# Fitting a helical minibinder to MsrB

How can a small helical protein hold on to a surface made mostly of loops, where charged side chains lie among aromatic rings, a methionine and glycines? That is the problem posed by this site on bacterial peptide methionine sulfoxide reductase MsrB. All structures and binding effects here come from computation, and none has been measured in a laboratory.

Target sequence: MEKVKMNFVEKDHKFEITVDNKEWEKRLGPTRYFICREAGTERPFTGEYNDHTEKGVYYSAATLEPLFDSKDKFESGCGWPSFTKPITENAVLYREDHSHGMHRIEVLDAKSGSHLGHVFNDGPEPTGLRYCINSAALIFVKEGESKPEFNPY

Starting binder, 89 residues: MTLARRLMLKFYKMLLKWVEKYVVQGLSEEEGKKLMKETLDEFVEEVKADKPEKYISLIDDAQMHLIYELGDDAEKFAPLFEEAKEKLQ

Predicted starting complex, target first:
Amino acid sequence: MEKVKMNFVEKDHKFEITVDNKEWEKRLGPTRYFICREAGTERPFTGEYNDHTEKGVYYSAATLEPLFDSKDKFESGCGWPSFTKPITENAVLYREDHSHGMHRIEVLDAKSGSHLGHVFNDGPEPTGLRYCINSAALIFVKEGESKPEFNPY
Amino acid sequence: MTLARRLMLKFYKMLLKWVEKYVVQGLSEEEGKKLMKETLDEFVEEVKADKPEKYISLIDDAQMHLIYELGDDAEKFAPLFEEAKEKLQ
Repeated sequence: MEKVKMNFVEKDHKFEITVDNKEWEKRLGPTRYFICREAGTERPFTGEYNDHTEKGVYYSAATLEPLFDSKDKFESGCGWPSFTKPITENAVLYREDHSHGMHRIEVLDAKSGSHLGHVFNDGPEPTGLRYCINSAALIFVKEGESKPEFNPY
Repeated sequence: MTLARRLMLKFYKMLLKWVEKYVVQGLSEEEGKKLMKETLDEFVEEVKADKPEKYISLIDDAQMHLIYELGDDAEKFAPLFEEAKEKLQ
């Protein structure tokens, strides 16, 4: 069994990348802004990476930091891309989420606090975790290709 | 296609029919809850036909599908999803 350290966001946490919402909206466009900055959920089963199986790395749409490796992706059936762990321990941060009458653990891009999705304890080995992540929060770069240029704002 | 994916796609199709009635045709909250309970009861029976304890988490996924459709209004229906999980235990 592989353990994943979950670093929860403190109440007064300050993210490395902080720009106003108009700049986020300009950078991300309306769909990604809704997901990443307003914690929206994309339509189940329709996301670009829901059925995606190519080898490579999934980067944050907001920061272009690496978040998930394709080797950790699996089919969960939930309607959103699913991973067993983040690519590195510090790629993401976590926050309690009590919205909508559910109790969940929200997963955030560590540098910007952008919403990615949620993590559950019902995943497969090696971690037992299921990171249920919105495709709109991700940019995939195929193994052997260069990621897009970083555009901080 | 995995069994979980097949069940969740089936639920999502049932949910879209429910949304048409509740959101578009304008059912009352009481009527919407009654119809949602019927929808969930049908889904629970489909889940029970396999390995119910393994698939209790599918109810959480179903609730997330409703959250996509209704946003904050989905909270009105949260108790029905808890009841559905209890039926699978």

Each round makes one substitution in the current lead, the best design up to that point.

## Round 1: p.Arg5Lys

Binder Arg5, in helix 1, forms salt bridges with target Asp51 and Glu75 and rests against Gly77. Is p.Arg5Lys worth making?

Prediction: Probably, yes. A large gain in binding is predicted. Lysine keeps target Asp51 and Gly77, gives up the Glu75 bridge and meets Phe45. Its slimmer tip may let it lie against the ring while still pairing its charge. This variant becomes the current lead.

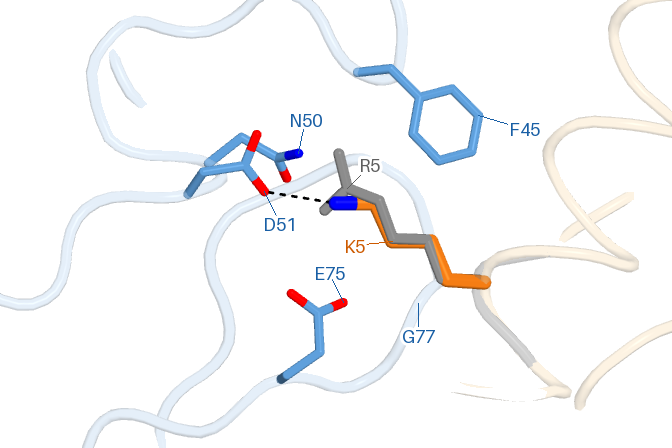
The p.Arg5Lys site, with the old side chain gray, the new one orange, and target Phe45, Asn50, Asp51, Glu75 and Gly77 blue. Only one of the repeated predictions is pictured each time, with dashes for its possible hydrogen bonds; the discussion ignores those that don't recur across predictions.

## Round 2: p.Leu9Lys

One turn along, binder Leu9 lies against target Phe45. Does p.Leu9Lys leave binding intact?

Prediction: No, it severely impairs modelled binding. Lysine still reaches Phe45, but a flexible, charged chain probably covers the ring less well than leucine and is costly to shield from water.

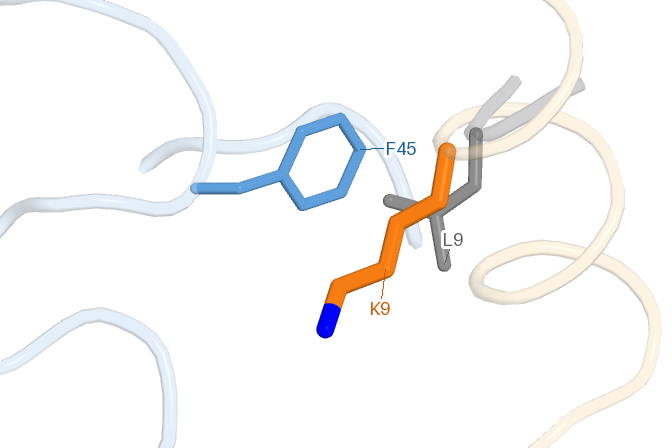
The p.Leu9Lys substitution beside target Phe45.

## Round 3: p.Gln63Tyr

Binder Gln63, in helix 3, touches target Met102. Does p.Gln63Tyr raise, lower or preserve binding?

Prediction: It lowers computed binding sharply. Tyrosine keeps Met102 and hydrogen-bonds to the target's His100 backbone, while binder Thr2 meets target Glu75. However, binder Ser57 loses its hydrogen bond to target Asp122, and binder Ala78 leaves target Gly101. The bulky ring may unsettle the wider fit.

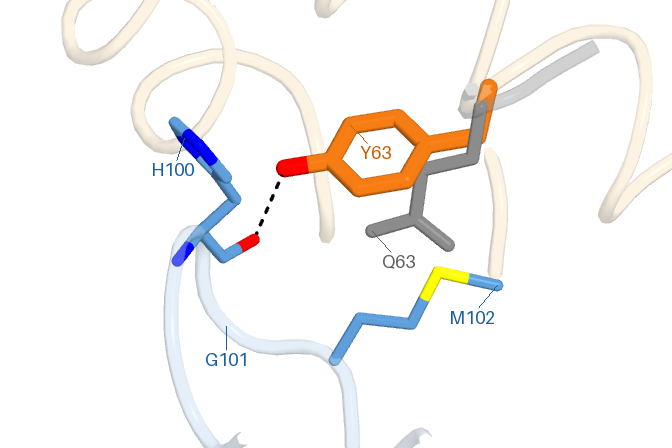
The p.Gln63Tyr substitution with target His100, Gly101 and Met102.

## Round 4: p.Leu16Pro

Binder Leu16, in helix 1, only grazes target Arg43. Would you expect p.Leu16Pro to improve, impair or maintain binding?

Prediction: It likely impairs binding greatly. Proline finds no lasting partner, and contacts rearrange elsewhere, with binder Asp61 and Met64 slipping off target Cys78 and Trp80, respectively. Lacking a backbone amide hydrogen, proline probably distorts the helix.

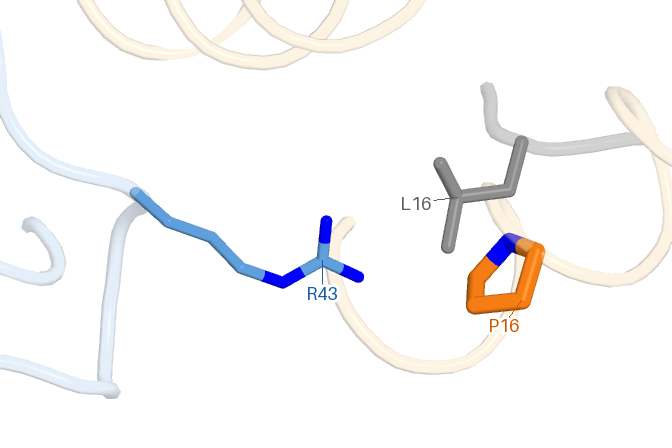
The p.Leu16Pro substitution with target Arg43.

## Round 5: p.Gly71Gln

Binder Gly71, in a loop, hydrogen-bonds through its backbone to target His100. What is the verdict on p.Gly71Gln?

Prediction: Unfavorable, with much weaker binding expected. The variant cannot be placed reliably on the target, so its contacts are uncertain. The loop may need a backbone shape that only glycine adopts easily.

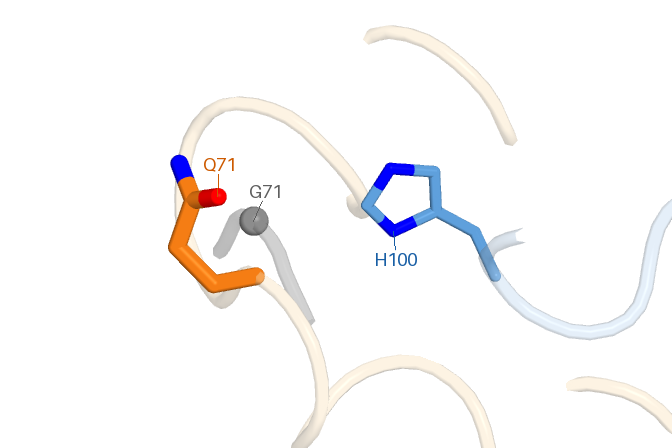
The p.Gly71Gln variant laid onto the earlier design's pose, with target His100.

## Round 6: p.Met64Asp

Binder Met64, in helix 3, nestles among target Trp80, Met102 and Phe120. Is p.Met64Asp a worthwhile trade?

Prediction: Probably not; binding is predicted to fall steeply. Aspartate keeps Trp80 and forms a salt bridge with target Arg104, but loses Met102 and Phe120. The ion pair apparently cannot repay the cost of placing a charge among hydrophobic groups.

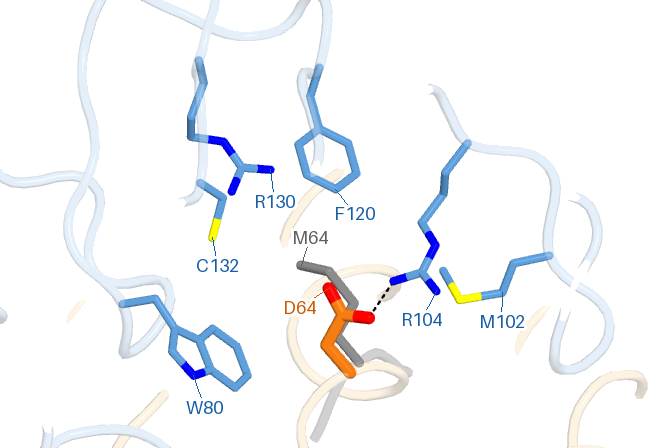
The p.Met64Asp substitution among target residues including Trp80, Met102, Arg104 and Phe120.

## Round 7: p.Ala78Asn

Binder Ala78, in helix 4, sits against target Gly101. Does binding survive p.Ala78Asn unharmed?

Prediction: No, modelled binding weakens. Asparagine hydrogen-bonds to the target's His100 backbone, but binder Asp60 and Met64 lose target Met102, and binder Gly71 loses its bond to His100. A larger side chain may wedge the surfaces apart.

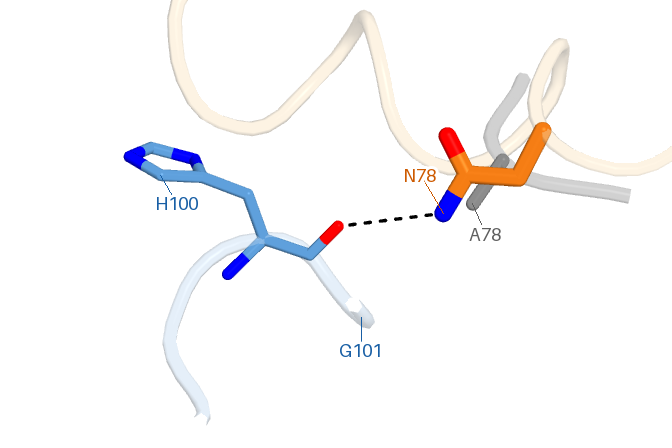
The p.Ala78Asn substitution beside target His100 and Gly101.

## Round 8: p.Ala78Leu

Binder Ala78 could instead present a larger nonpolar group to target Gly101. Will p.Ala78Leu raise, lower or preserve binding?

Prediction: It lowers predicted binding greatly. Leucine merely brushes target His100 and Gly101. With both polar and nonpolar replacements faring worse, size looks like the constraint.

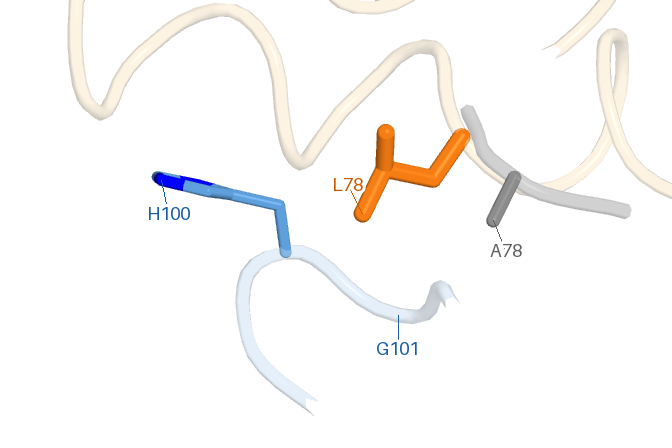
The p.Ala78Leu substitution beside target His100 and Gly101.

## Round 9: p.Gln63Asn

Binder Gln63 leans on target Met102, and asparagine offers the same amide on a shorter stem. Should p.Gln63Asn improve, impair or maintain binding?

Prediction: It likely impairs binding. The Met102 contact persists, so the contacts alone do not explain the drop. Taken with tyrosine, this suggests that glutamine's size and reach suit the position.

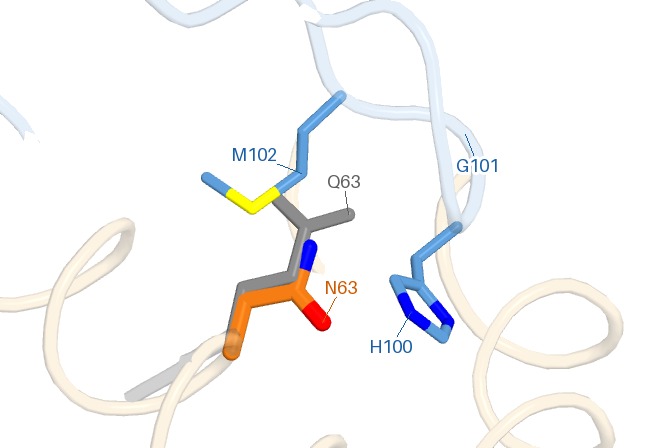
The p.Gln63Asn substitution with target His100, Gly101 and Met102.

## Round 10: p.Asp50Glu

Binder Asp50, in helix 2, has no persistent partner on the target. What is your verdict on p.Asp50Glu?

Prediction: Indifferent, with no real change in computed binding. Glutamate also stays clear of the target and carries the same charge, which probably explains the result. The current lead keeps Asp50.

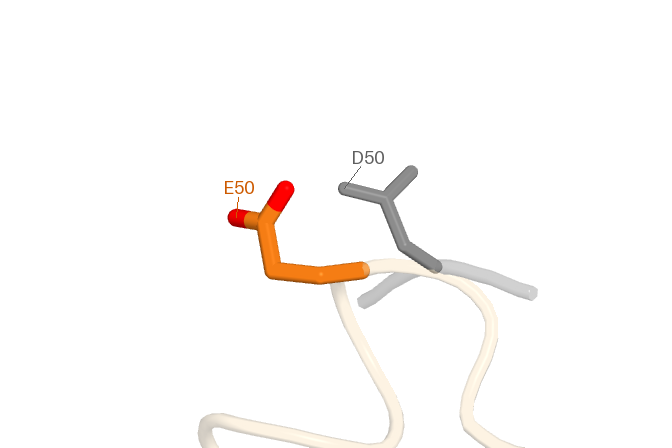
The p.Asp50Glu substitution, with no target residue near enough to draw.

## Round 11: p.Ala4Gly

Binder Ala4, early in helix 1, lightly touches target Ser76 and Gly77. Is it worth removing its methyl group with p.Ala4Gly?

Prediction: Probably not; a large loss of binding is predicted. Glycine just skims Ser76, and the binder shifts position. Its Lys5 loses target Asp51 and Gly77, meeting Glu75 and Ser76 instead, and its Leu9 leaves target Phe45. Glycine favors helices less than alanine does and may loosen this segment.

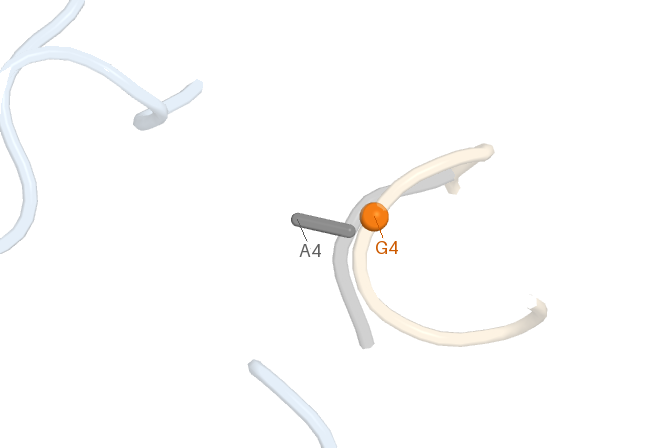
The p.Ala4Gly site with the old binder laid onto the new pose and no target residue near enough to draw.

## Round 12: p.Tyr68Met

Binder Tyr68, in helix 3, spreads across target Thr41, Glu42, Arg43 and Pro44. Does p.Tyr68Met leave binding intact?

Prediction: No, expected binding is far weaker. Methionine touches the same residues, though binder Gly71 loses its bond to target His100. The contacts explain little, but a rigid, flat ring may cover this loop better than a flexible chain.

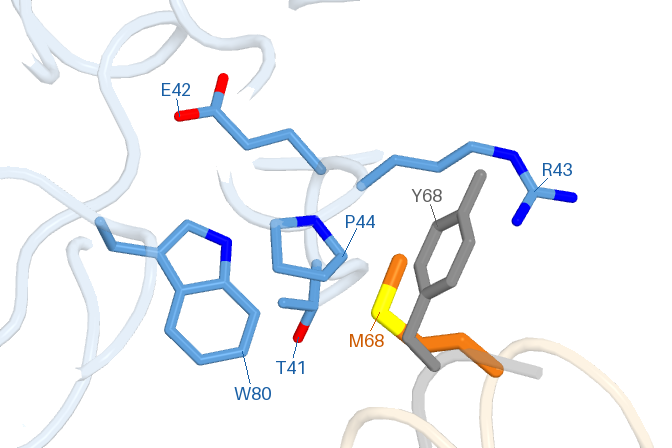
The p.Tyr68Met substitution with target Thr41, Glu42, Arg43, Pro44 and Trp80.

## Round 13: p.Asp61Leu

Binder Asp61, in helix 3, touches target Cys78 and forms a salt bridge with target Arg130. Does p.Asp61Leu raise, lower or preserve binding?

Prediction: It lowers modelled binding drastically. Leucine retains Cys78 but cannot pair with Arg130, probably leaving that charge unsatisfied at the interface.

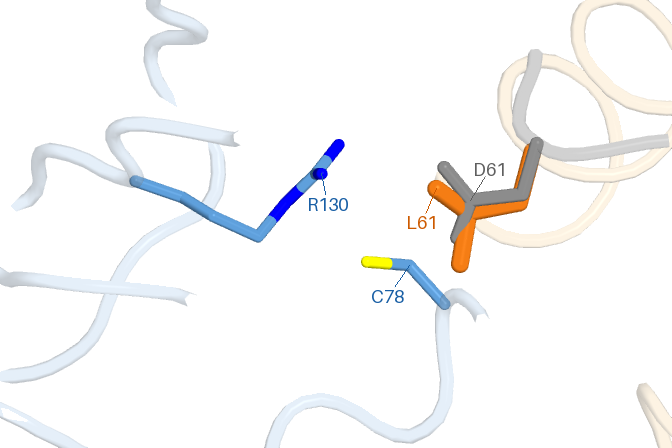
The p.Asp61Leu substitution with target Cys78 and Arg130.

## Round 14: p.Ala4Ile

Binder Ala4 makes only glancing contact with target Ser76 and Gly77. Would the added bulk of p.Ala4Ile improve, impair or maintain binding?

Prediction: It likely impairs binding severely. Isoleucine scarcely reaches target Ser76 and Asp122, and binder Gly71 loses its hydrogen bond. Since glycine also fares badly, alanine may succeed by being both small and strongly helix-forming.

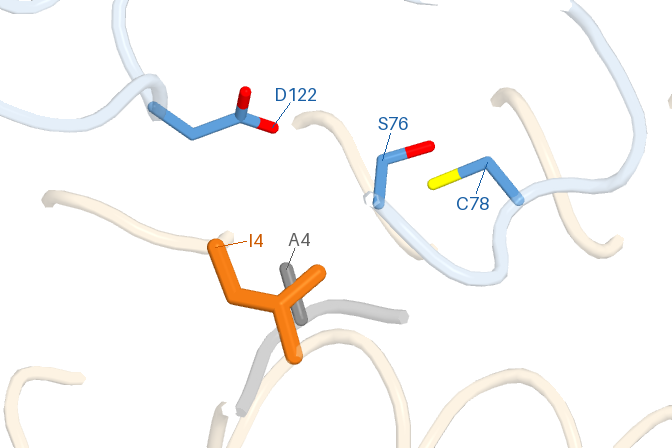
The p.Ala4Ile site with the old binder laid onto the new pose, showing target Ser76, Cys78 and Asp122.

## Round 15: p.Glu69Phe

Binder Glu69, in helix 3, is just within reach of target Arg43. What is the verdict on p.Glu69Phe?

Prediction: Favorable, with stronger binding expected. Phenylalanine settles against Arg43, plausibly because aromatic faces pair well with arginine's flat, charged group. Binder Thr2 gains target Glu75 and binder Gly71 loses its bond to target His100, but both changes also occur in poorer variants. This design becomes the current lead.

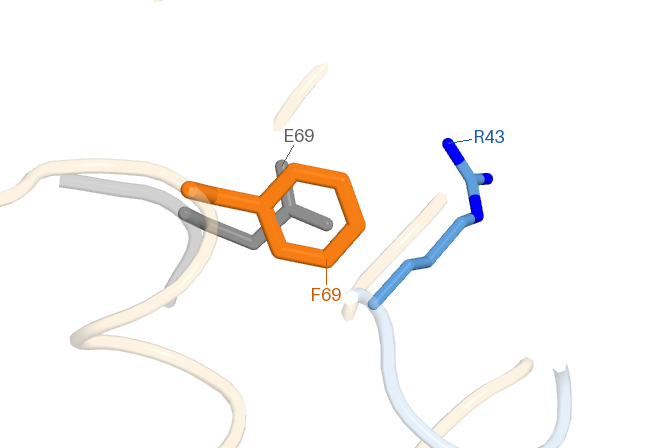
The p.Glu69Phe substitution beside target Arg43.

## The design with p.Arg5Lys and p.Glu69Phe

The best design overall carries these two substitutions. It is predicted to bind far better than the starting binder, and its interface is modelled with confidence.

Final sequence: MTLAKRLMLKFYKMLLKWVEKYVVQGLSEEEGKKLMKETLDEFVEEVKADKPEKYISLIDDAQMHLIYFLGDDAEKFAPLFEEAKEKLQ

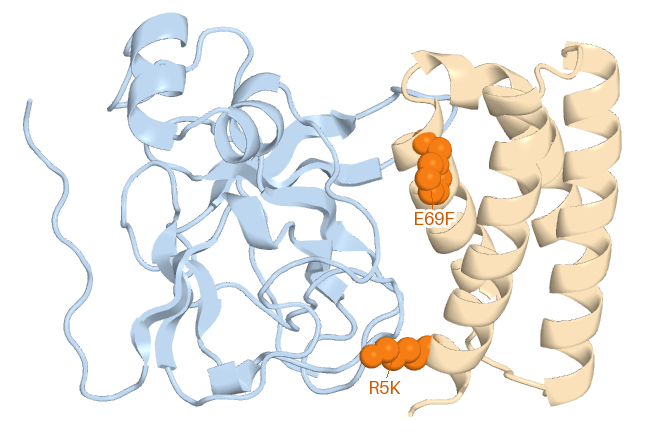
The final complex, with the target pale blue, the binder pale orange and the side chains from p.Arg5Lys and p.Glu69Phe as orange spheres.

## What MsrB wants from a binder

Along binder helix 3, the predictions favor hydrophobic Met64 against target Trp80, Met102 and Phe120, acidic Asp61 opposite target Arg130, and medium-length Gln63 beside target Met102. They also favor aromatic rings at binder positions 68 and 69, over the target loop around Arg43. On helix 1, they prefer lysine at position 5, reaching target Asp51, and nonpolar Leu9 on target Phe45. Binder Tyr12, His65 and Ile67 also line the modelled interface, though no substitution tests them.

The predictions further favor keeping alanine at binder positions 4 and 78 and glycine at 71. They argue against proline within helix 1, charges at hydrophobic positions 9 and 64, and new hydrogen bonds or salt bridges bought at the expense of existing packing.